# Designing a nanobody against a WGR domain-containing protein

The target is a WGR domain-containing protein from Aliarcobacter lanthieri.

Target sequence: MTVVLKKSVNKNERYYNISILANLFGDYIVERIFGNTRYSSPTGHLKSIFTNKKEAYSYLEKILSSKIKKGYKIFSSSIDTNYEHKRNI

Starting nanobody, numbered sequentially: QVQLQESGGGLVQAGGSLRLSCAASRSDTYSIFTNWYRQPPGMQRELVATILRSGVTNYADSVKGRFTISRDRARNTVYLQMNSLKPEDTGVYYCNAIAVSDGRELAREYWGQGTQVTVSS

All structures and binding effects here are computed predictions, and experiments might show otherwise.

## The CDR2 and CDR3 loops

Problem: Do S54K in CDR2 and V100T in CDR3 improve predicted recognition of the target?

Solution: No, it is about the same, so the starting design remains the template, the best design so far. Binder Ser54 hydrogen-bonds to target Glu61 and Ser65; lysine gives up those side-chain bonds and rests against Glu61. Binder Val100 lies against target Lys53 and Tyr57, whereas threonine hydrogen-bonds to Lys53. The exchanges may cancel out.

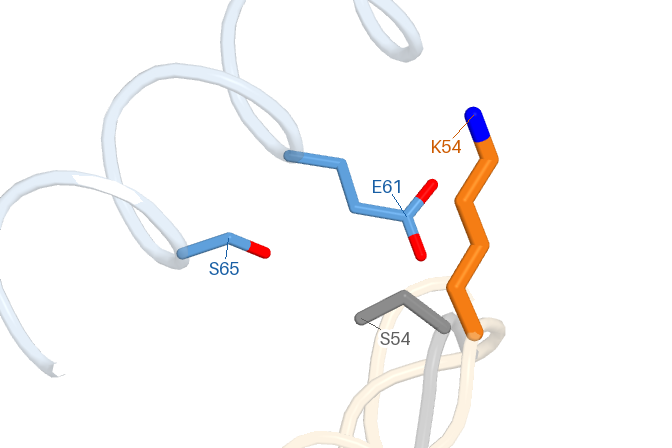
S54K beside target Glu61 and Ser65, with the old side chain gray, the new one orange and target residues blue. Each close-up shows one of several predicted models, with close polar atoms joined by dashes; the description keeps to bonds found in a majority of the models.

Problem: Do S54R and the CDR3 swap G103N strengthen or weaken the modelled complex?

Solution: Neither, and the template stays. The new arginine forms a salt bridge with target Glu61 but loses serine's bond to target Ser65. Asparagine loses glycine's backbone hydrogen bond to target Lys53, while binder Arg104 gains one. A new charge pair does not guarantee a net gain.

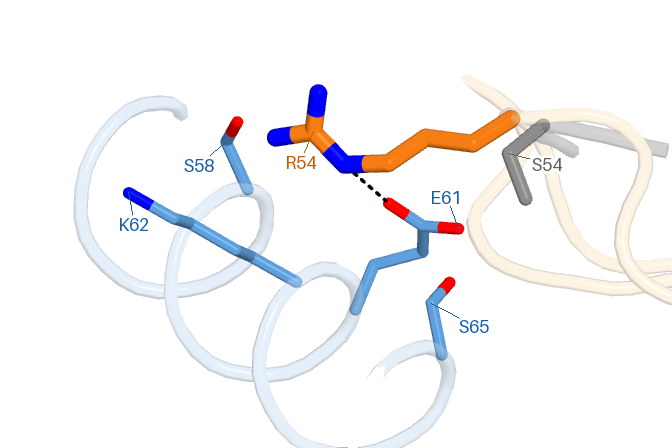
S54R with target Glu61, Lys62 and Ser65.

Problem: Is the CDR2 mutant T50I/L52R predicted to improve on the template?

Solution: No, it is a large step backward and is dropped. In the template, binder Thr50 touches target Ile74, and binder Leu52 sits against Leu64 and Ser65 on a target helix. The mutant has no reliable docked structure. Burying arginine's charge could be costly, but this pair cannot apportion blame.

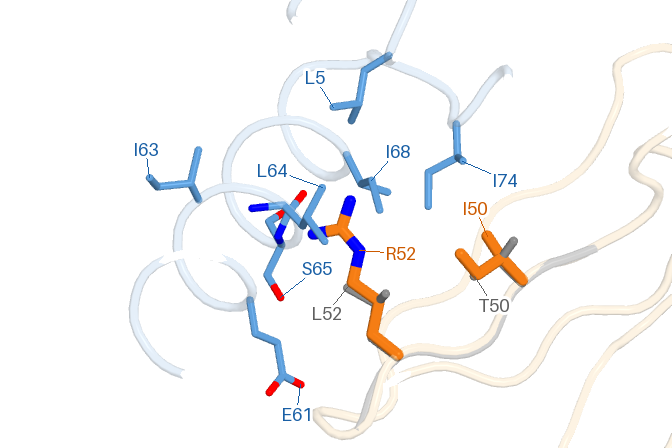
T50I and L52R laid onto the template's pose, near target Leu64, Ser65 and Ile74.

Problem: Do L52F and Y59V, both in CDR2, disrupt predicted association with the target?

Solution: Yes, severely, and neither is kept. Again the binder cannot be placed with confidence. Binder Tyr59 only grazes target Lys73 in the template, so suspicion falls on a rigid ring replacing leucine against the helix, though that swap is not isolated.

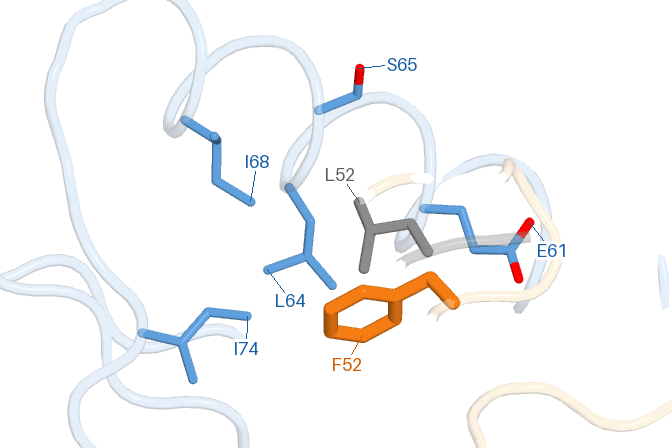
L52F with target Leu64, Ser65 and Ile68.

## CDR3 and its neighbours

Problem: Categorise the CDR3 pair I98L/E105Q as predicted to enhance affinity, reduce it or leave it alone.

Solution: It is neutral in the model and is not adopted. Leucine keeps isoleucine's nonpolar contacts with target Met1 and Ile79. Binder Glu105 bonds through its backbone to target Lys53; glutamine instead meets target Ala22 and Tyr28, with a backbone bond to the latter. Other loop residues take up Lys53, suggesting that CDR3 has several comparable arrangements.

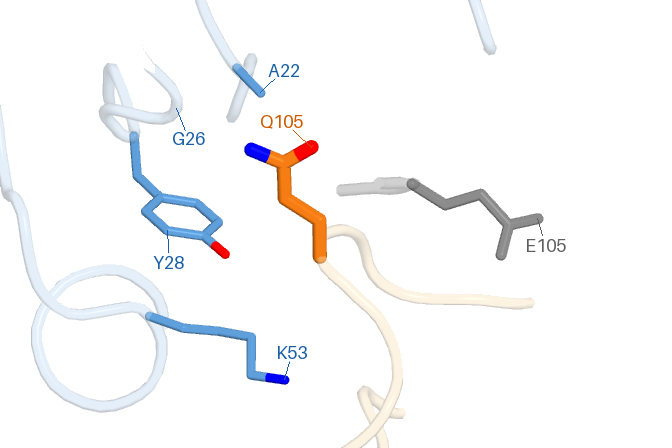
E105Q, with the old binder laid onto the new pose, near target Ala22, Tyr28 and Lys53.

Problem: Would S54Q with the CDR3 swap L106M tighten the binder's predicted grip?

Solution: No, it stays roughly where it is, as does the template. Glutamine loses serine's hydrogen bonds and only brushes target Glu61, which gains a salt bridge from binder Arg53. Methionine, nonpolar like leucine, keeps target Tyr28 and Tyr57 and exchanges Leu21 for Ile20.

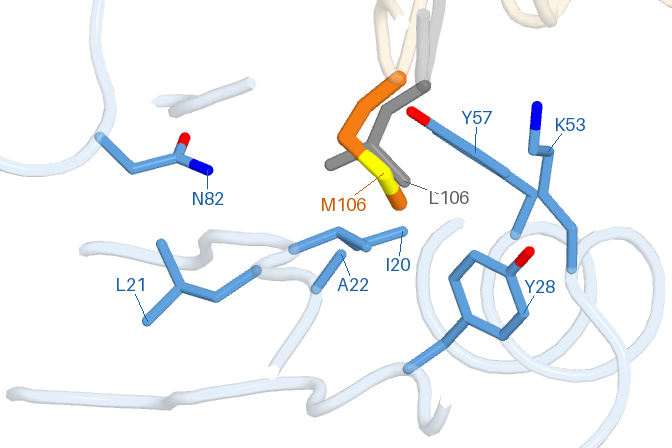
L106M with target Ile20, Leu21, Tyr28 and Tyr57.

Problem: Does E105P in CDR3 improve predicted recognition?

Solution: No, it is essentially unaffected, and the swap is set aside. The position's backbone bond moves from target Lys53 to Tyr28, and binder Leu106 loses some contacts. Since proline is tolerated, the glutamate side chain seems dispensable.

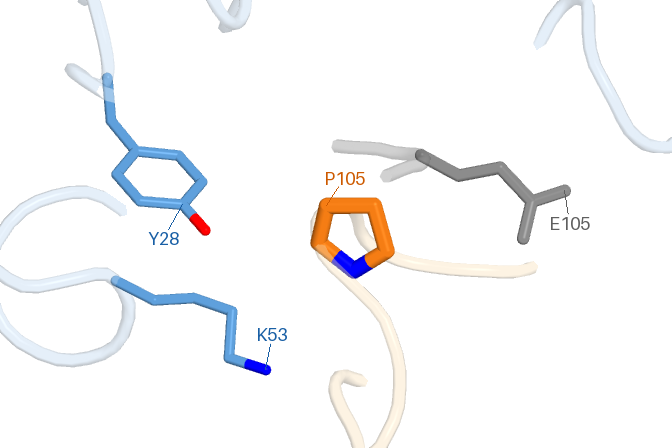
E105P, with the old binder laid onto the new pose, near target Tyr28 and Lys53.

## CDR1 and CDR2 along the helix and strand

Problem: Do Y30R in CDR1 and N58S in CDR2 strengthen or weaken the modelled complex?

Solution: They strengthen it, and this mutant becomes the template. Neither tyrosine nor arginine at binder position 30 touches the target consistently. Serine keeps asparagine's hydrogen bond to the backbone of target Ile74 while releasing Lys73. Elsewhere, binder Ile32 and Arg53 engage target Glu61, and binder Ser54 loses its backbone bond there. A smaller residue at 58 may let the binder settle better, but neither swap can be credited alone.

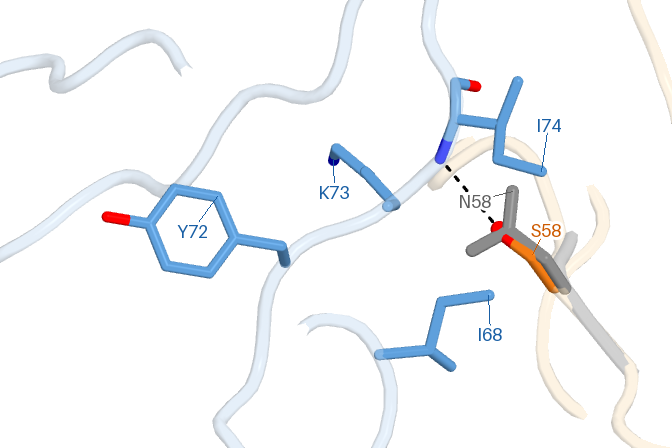
N58S with target Lys73 and Ile74.

Problem: Is V56T in CDR2 predicted to be an improvement?

Solution: No, it is roughly equal, so valine stays. Both side chains lie against target Ile68. Threonine has nearly valine's shape, which may be what this contact needs.

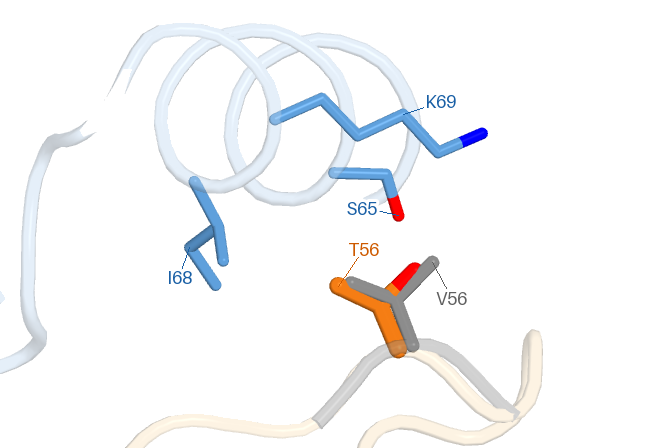
V56T with target Ser65, Ile68 and Lys69.

Problem: Does L52H in CDR2 disrupt predicted association?

Solution: Yes, badly, and leucine is retained. Leucine rests on target Leu64, while the histidine mutant yields no trustworthy pose. This swap isolates the position. Together with the arginine and phenylalanine mutants, it suggests a snug site suited to a modest aliphatic side chain.

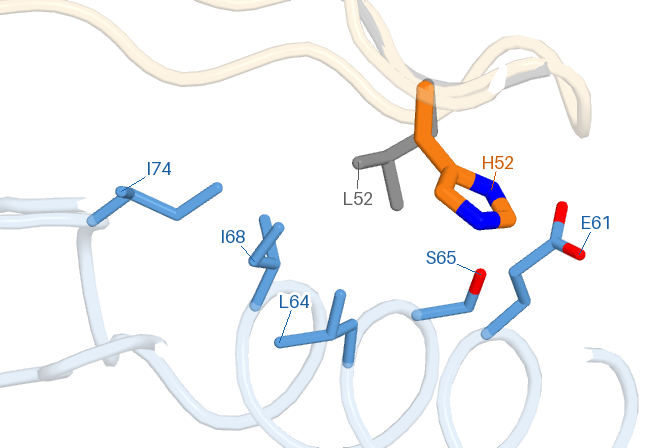
L52H laid onto the template's pose, near target Leu64, Ser65 and Ile68.

Problem: Categorise S54D in CDR2 by its predicted effect on affinity.

Solution: It is predicted to enhance affinity and joins the template. Binder Ser54 by now hardly reaches target Ser65, whereas aspartate hydrogen-bonds to it. Binder Ser58 also gains contact with target Ile68. A short hydrogen-bond acceptor seems to suit this spot; the longer lysine, arginine and glutamine, each tested in a pair, make no such bond.

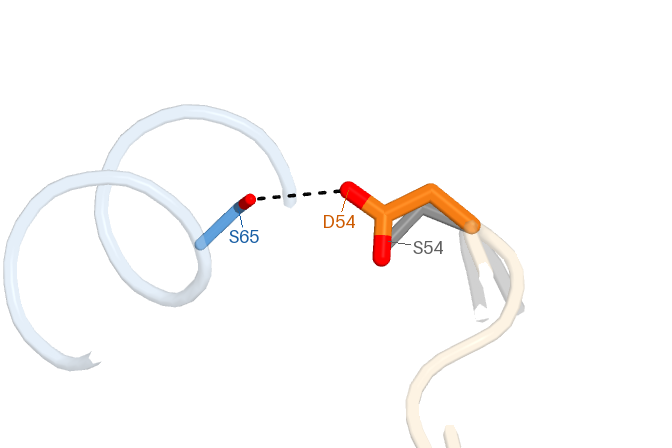
S54D with target Ser65.

Problem: Would S58F in CDR2 tighten the predicted grip?

Solution: No, it loosens it greatly, so serine stays. Phenylalanine leans on target Lys73 and Ile74, but its ring cannot replace serine's hydrogen bond to the Ile74 backbone. Binder Ile98 also loses target Ile79, hinting that the added bulk displaces the binder.

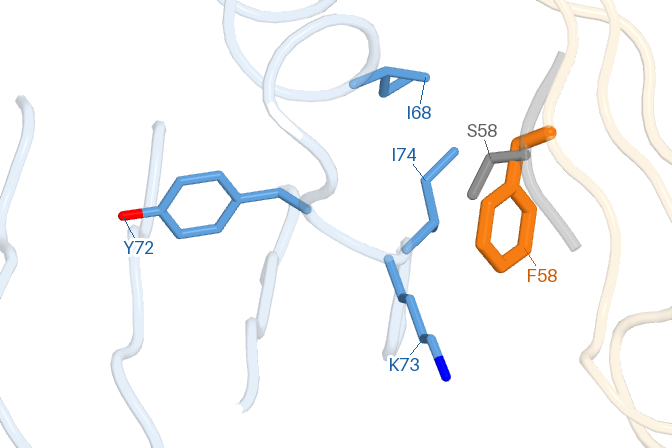
S58F with target Ile68, Lys73 and Ile74.

## The target's strands and adjoining loop

Problem: Does I98F in CDR3 improve predicted recognition?

Solution: No, it changes little, and the template stands. Isoleucine touches target Ile79, and the larger ring adds Ser77 and Ser78. However, binder Ser58 loses its bond to target Ile74, and other contacts loosen, perhaps offsetting the gain.

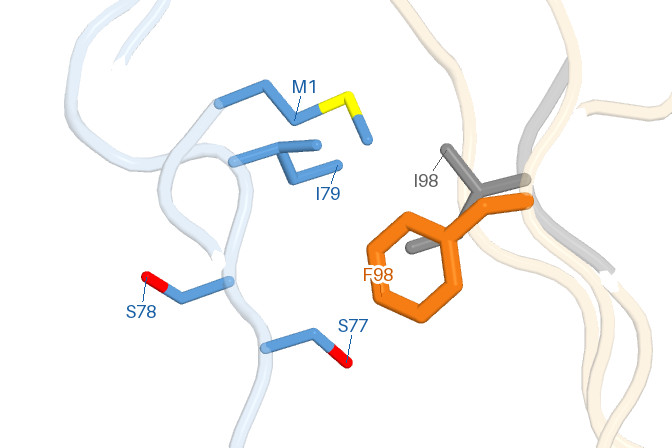
I98F with target Ser77, Ser78 and Ile79.

Problem: Does F33L in CDR1 strengthen or weaken the modelled complex?

Solution: It strengthens it and is carried forward. Phenylalanine presses on target Val3, Leu64 and Ser77, which leucine only skims, so direct contact does not explain the gain. Binder Asn35 now hydrogen-bonds to target Ser77, and removing the ring may make room for that.

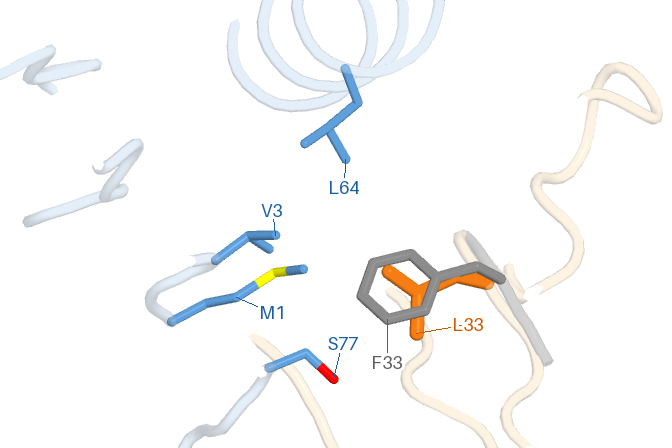
F33L with target Met1, Val3, Leu64 and Ser77.

Problem: Is T50I in CDR2, by itself, predicted to improve on the template?

Solution: No, it is a major setback and is discarded. Isoleucine touches target Ile74 just as threonine does, but binder Ser58 loses its hold on that residue, and binder Asn35 loses its bond to target Ser77. The larger side chain probably crowds the strand. This swap may therefore also contribute to the T50I/L52R result.

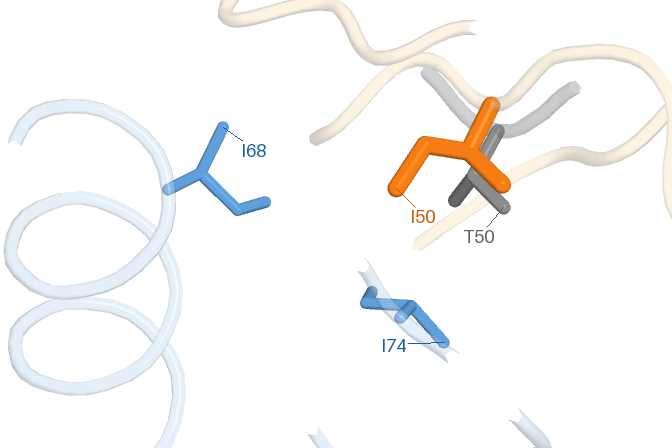
T50I with target Ile68 and Ile74.

Problem: Does R108K in CDR3 disrupt predicted association?

Solution: No, it is about unchanged, and arginine stays. Both residues are positively charged and make only glancing contact with target Ile79, so little seems to be at stake.

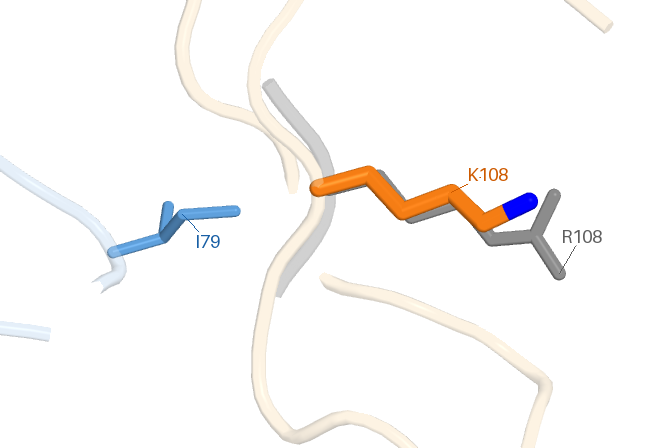
R108K with target Ile79.

Problem: Categorise the CDR3 pair I98F/R104E by its predicted effect on affinity.

Solution: It enhances affinity in the model, and both swaps enter the template. Phenylalanine adds target Ser78 to isoleucine's contacts with Met1, Ser77 and Ile79. Binder Arg104 has no stable partner, whereas glutamate bonds through its backbone to target Lys53, and its negative charge may suit that lysine. Binder Arg30 replaces binder Arg53 in the salt bridge with target Glu61. I98F alone is neutral on an earlier template, but F33L has entered since, so R104E cannot take sole credit.

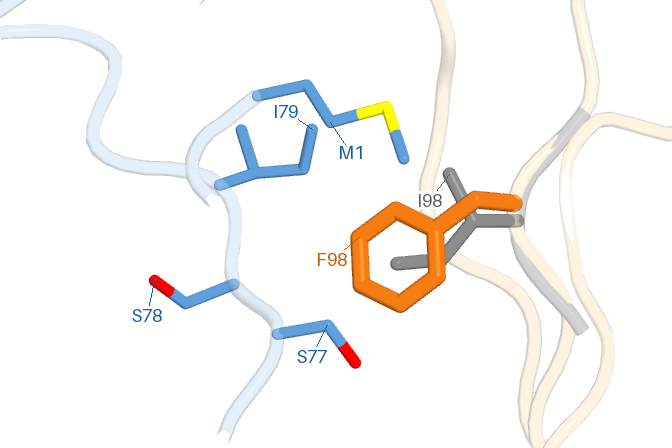
I98F with target Met1, Ser77, Ser78 and Ile79.

Problem: Would S58K in CDR2 tighten the predicted grip?

Solution: No, it weakens it sharply and is rejected. Serine bonds to the backbone of target Ile74, while the lysine mutant has no dependable placement. As with phenylalanine, size is a likely cause, and repulsion from target Lys73 could add to it.

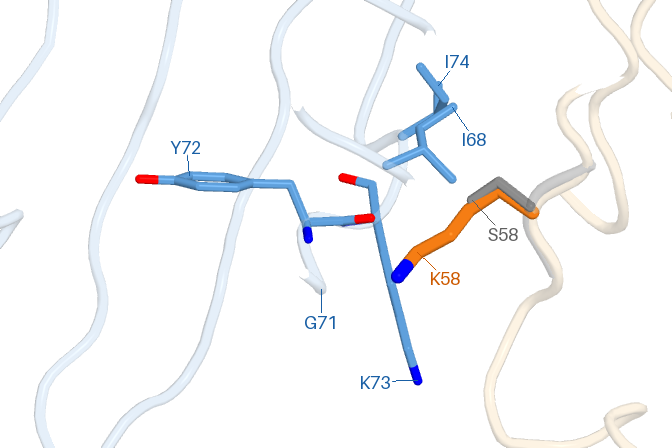
S58K laid onto the template's pose, near target Ile68, Lys73 and Ile74.

Problem: Does F98Y in CDR3 improve predicted recognition?

Solution: No, it is much the same, so phenylalanine stays. Tyrosine keeps the ring's contacts and adds hydrogen bonds to target Ser77 and the Ser78 backbone. These may only repay the cost of taking its hydroxyl out of water.

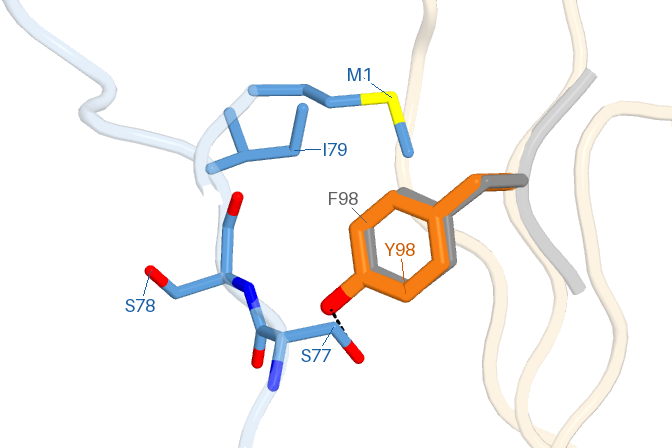
F98Y with target Met1, Ser77, Ser78 and Ile79.

## What this target wants from a binder

The best design carries Y30R, F33L, S54D, N58S, I98F and R104E. It is predicted to bind far better than the starting nanobody, with a confidently modelled interface.

Final sequence: QVQLQESGGGLVQAGGSLRLSCAASRSDTRSILTNWYRQPPGMQRELVATILRDGVTSYADSVKGRFTISRDRARNTVYLQMNSLKPEDTGVYYCNAFAVSDGEELAREYWGQGTQVTVSS

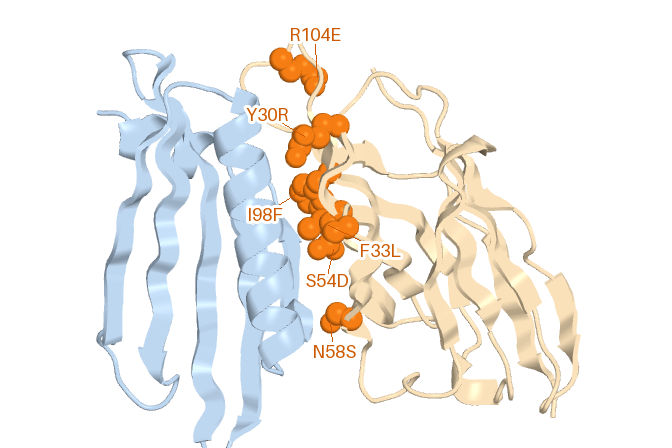
The final complex, with the target pale blue, the binder pale orange and side chains that differ from the start as orange spheres.

The predictions favor a close-fitting CDR2. Binder position 52 needs leucine against target Leu64, Ser65 and Ile68, and position 54 prefers aspartate bonded to Ser65. Beside target Ile74, the model favors small polar residues: threonine at binder position 50 and serine at 58, the latter bonding to the strand's backbone.

In CDR1, the predictions prefer leucine to phenylalanine at 33, with Asn35 reaching target Ser77. Binder Arg30 pairs with target Glu61, though its own contribution is untested.

CDR3 appears more forgiving. Position 98 accepts aliphatic or aromatic residues against target Met1 and Ile79, and the favored combination is Phe98 with Glu104. The loop's backbone holds target Lys53, while binder Val100, Leu106 and Ala107 cover the patch around target Tyr28 and Tyr57.

The predictions argue against rings or charge at binder position 52, isoleucine at 50, and bulky or long side chains at 58. Extra contacts seem to help only when the neighbouring fit survives.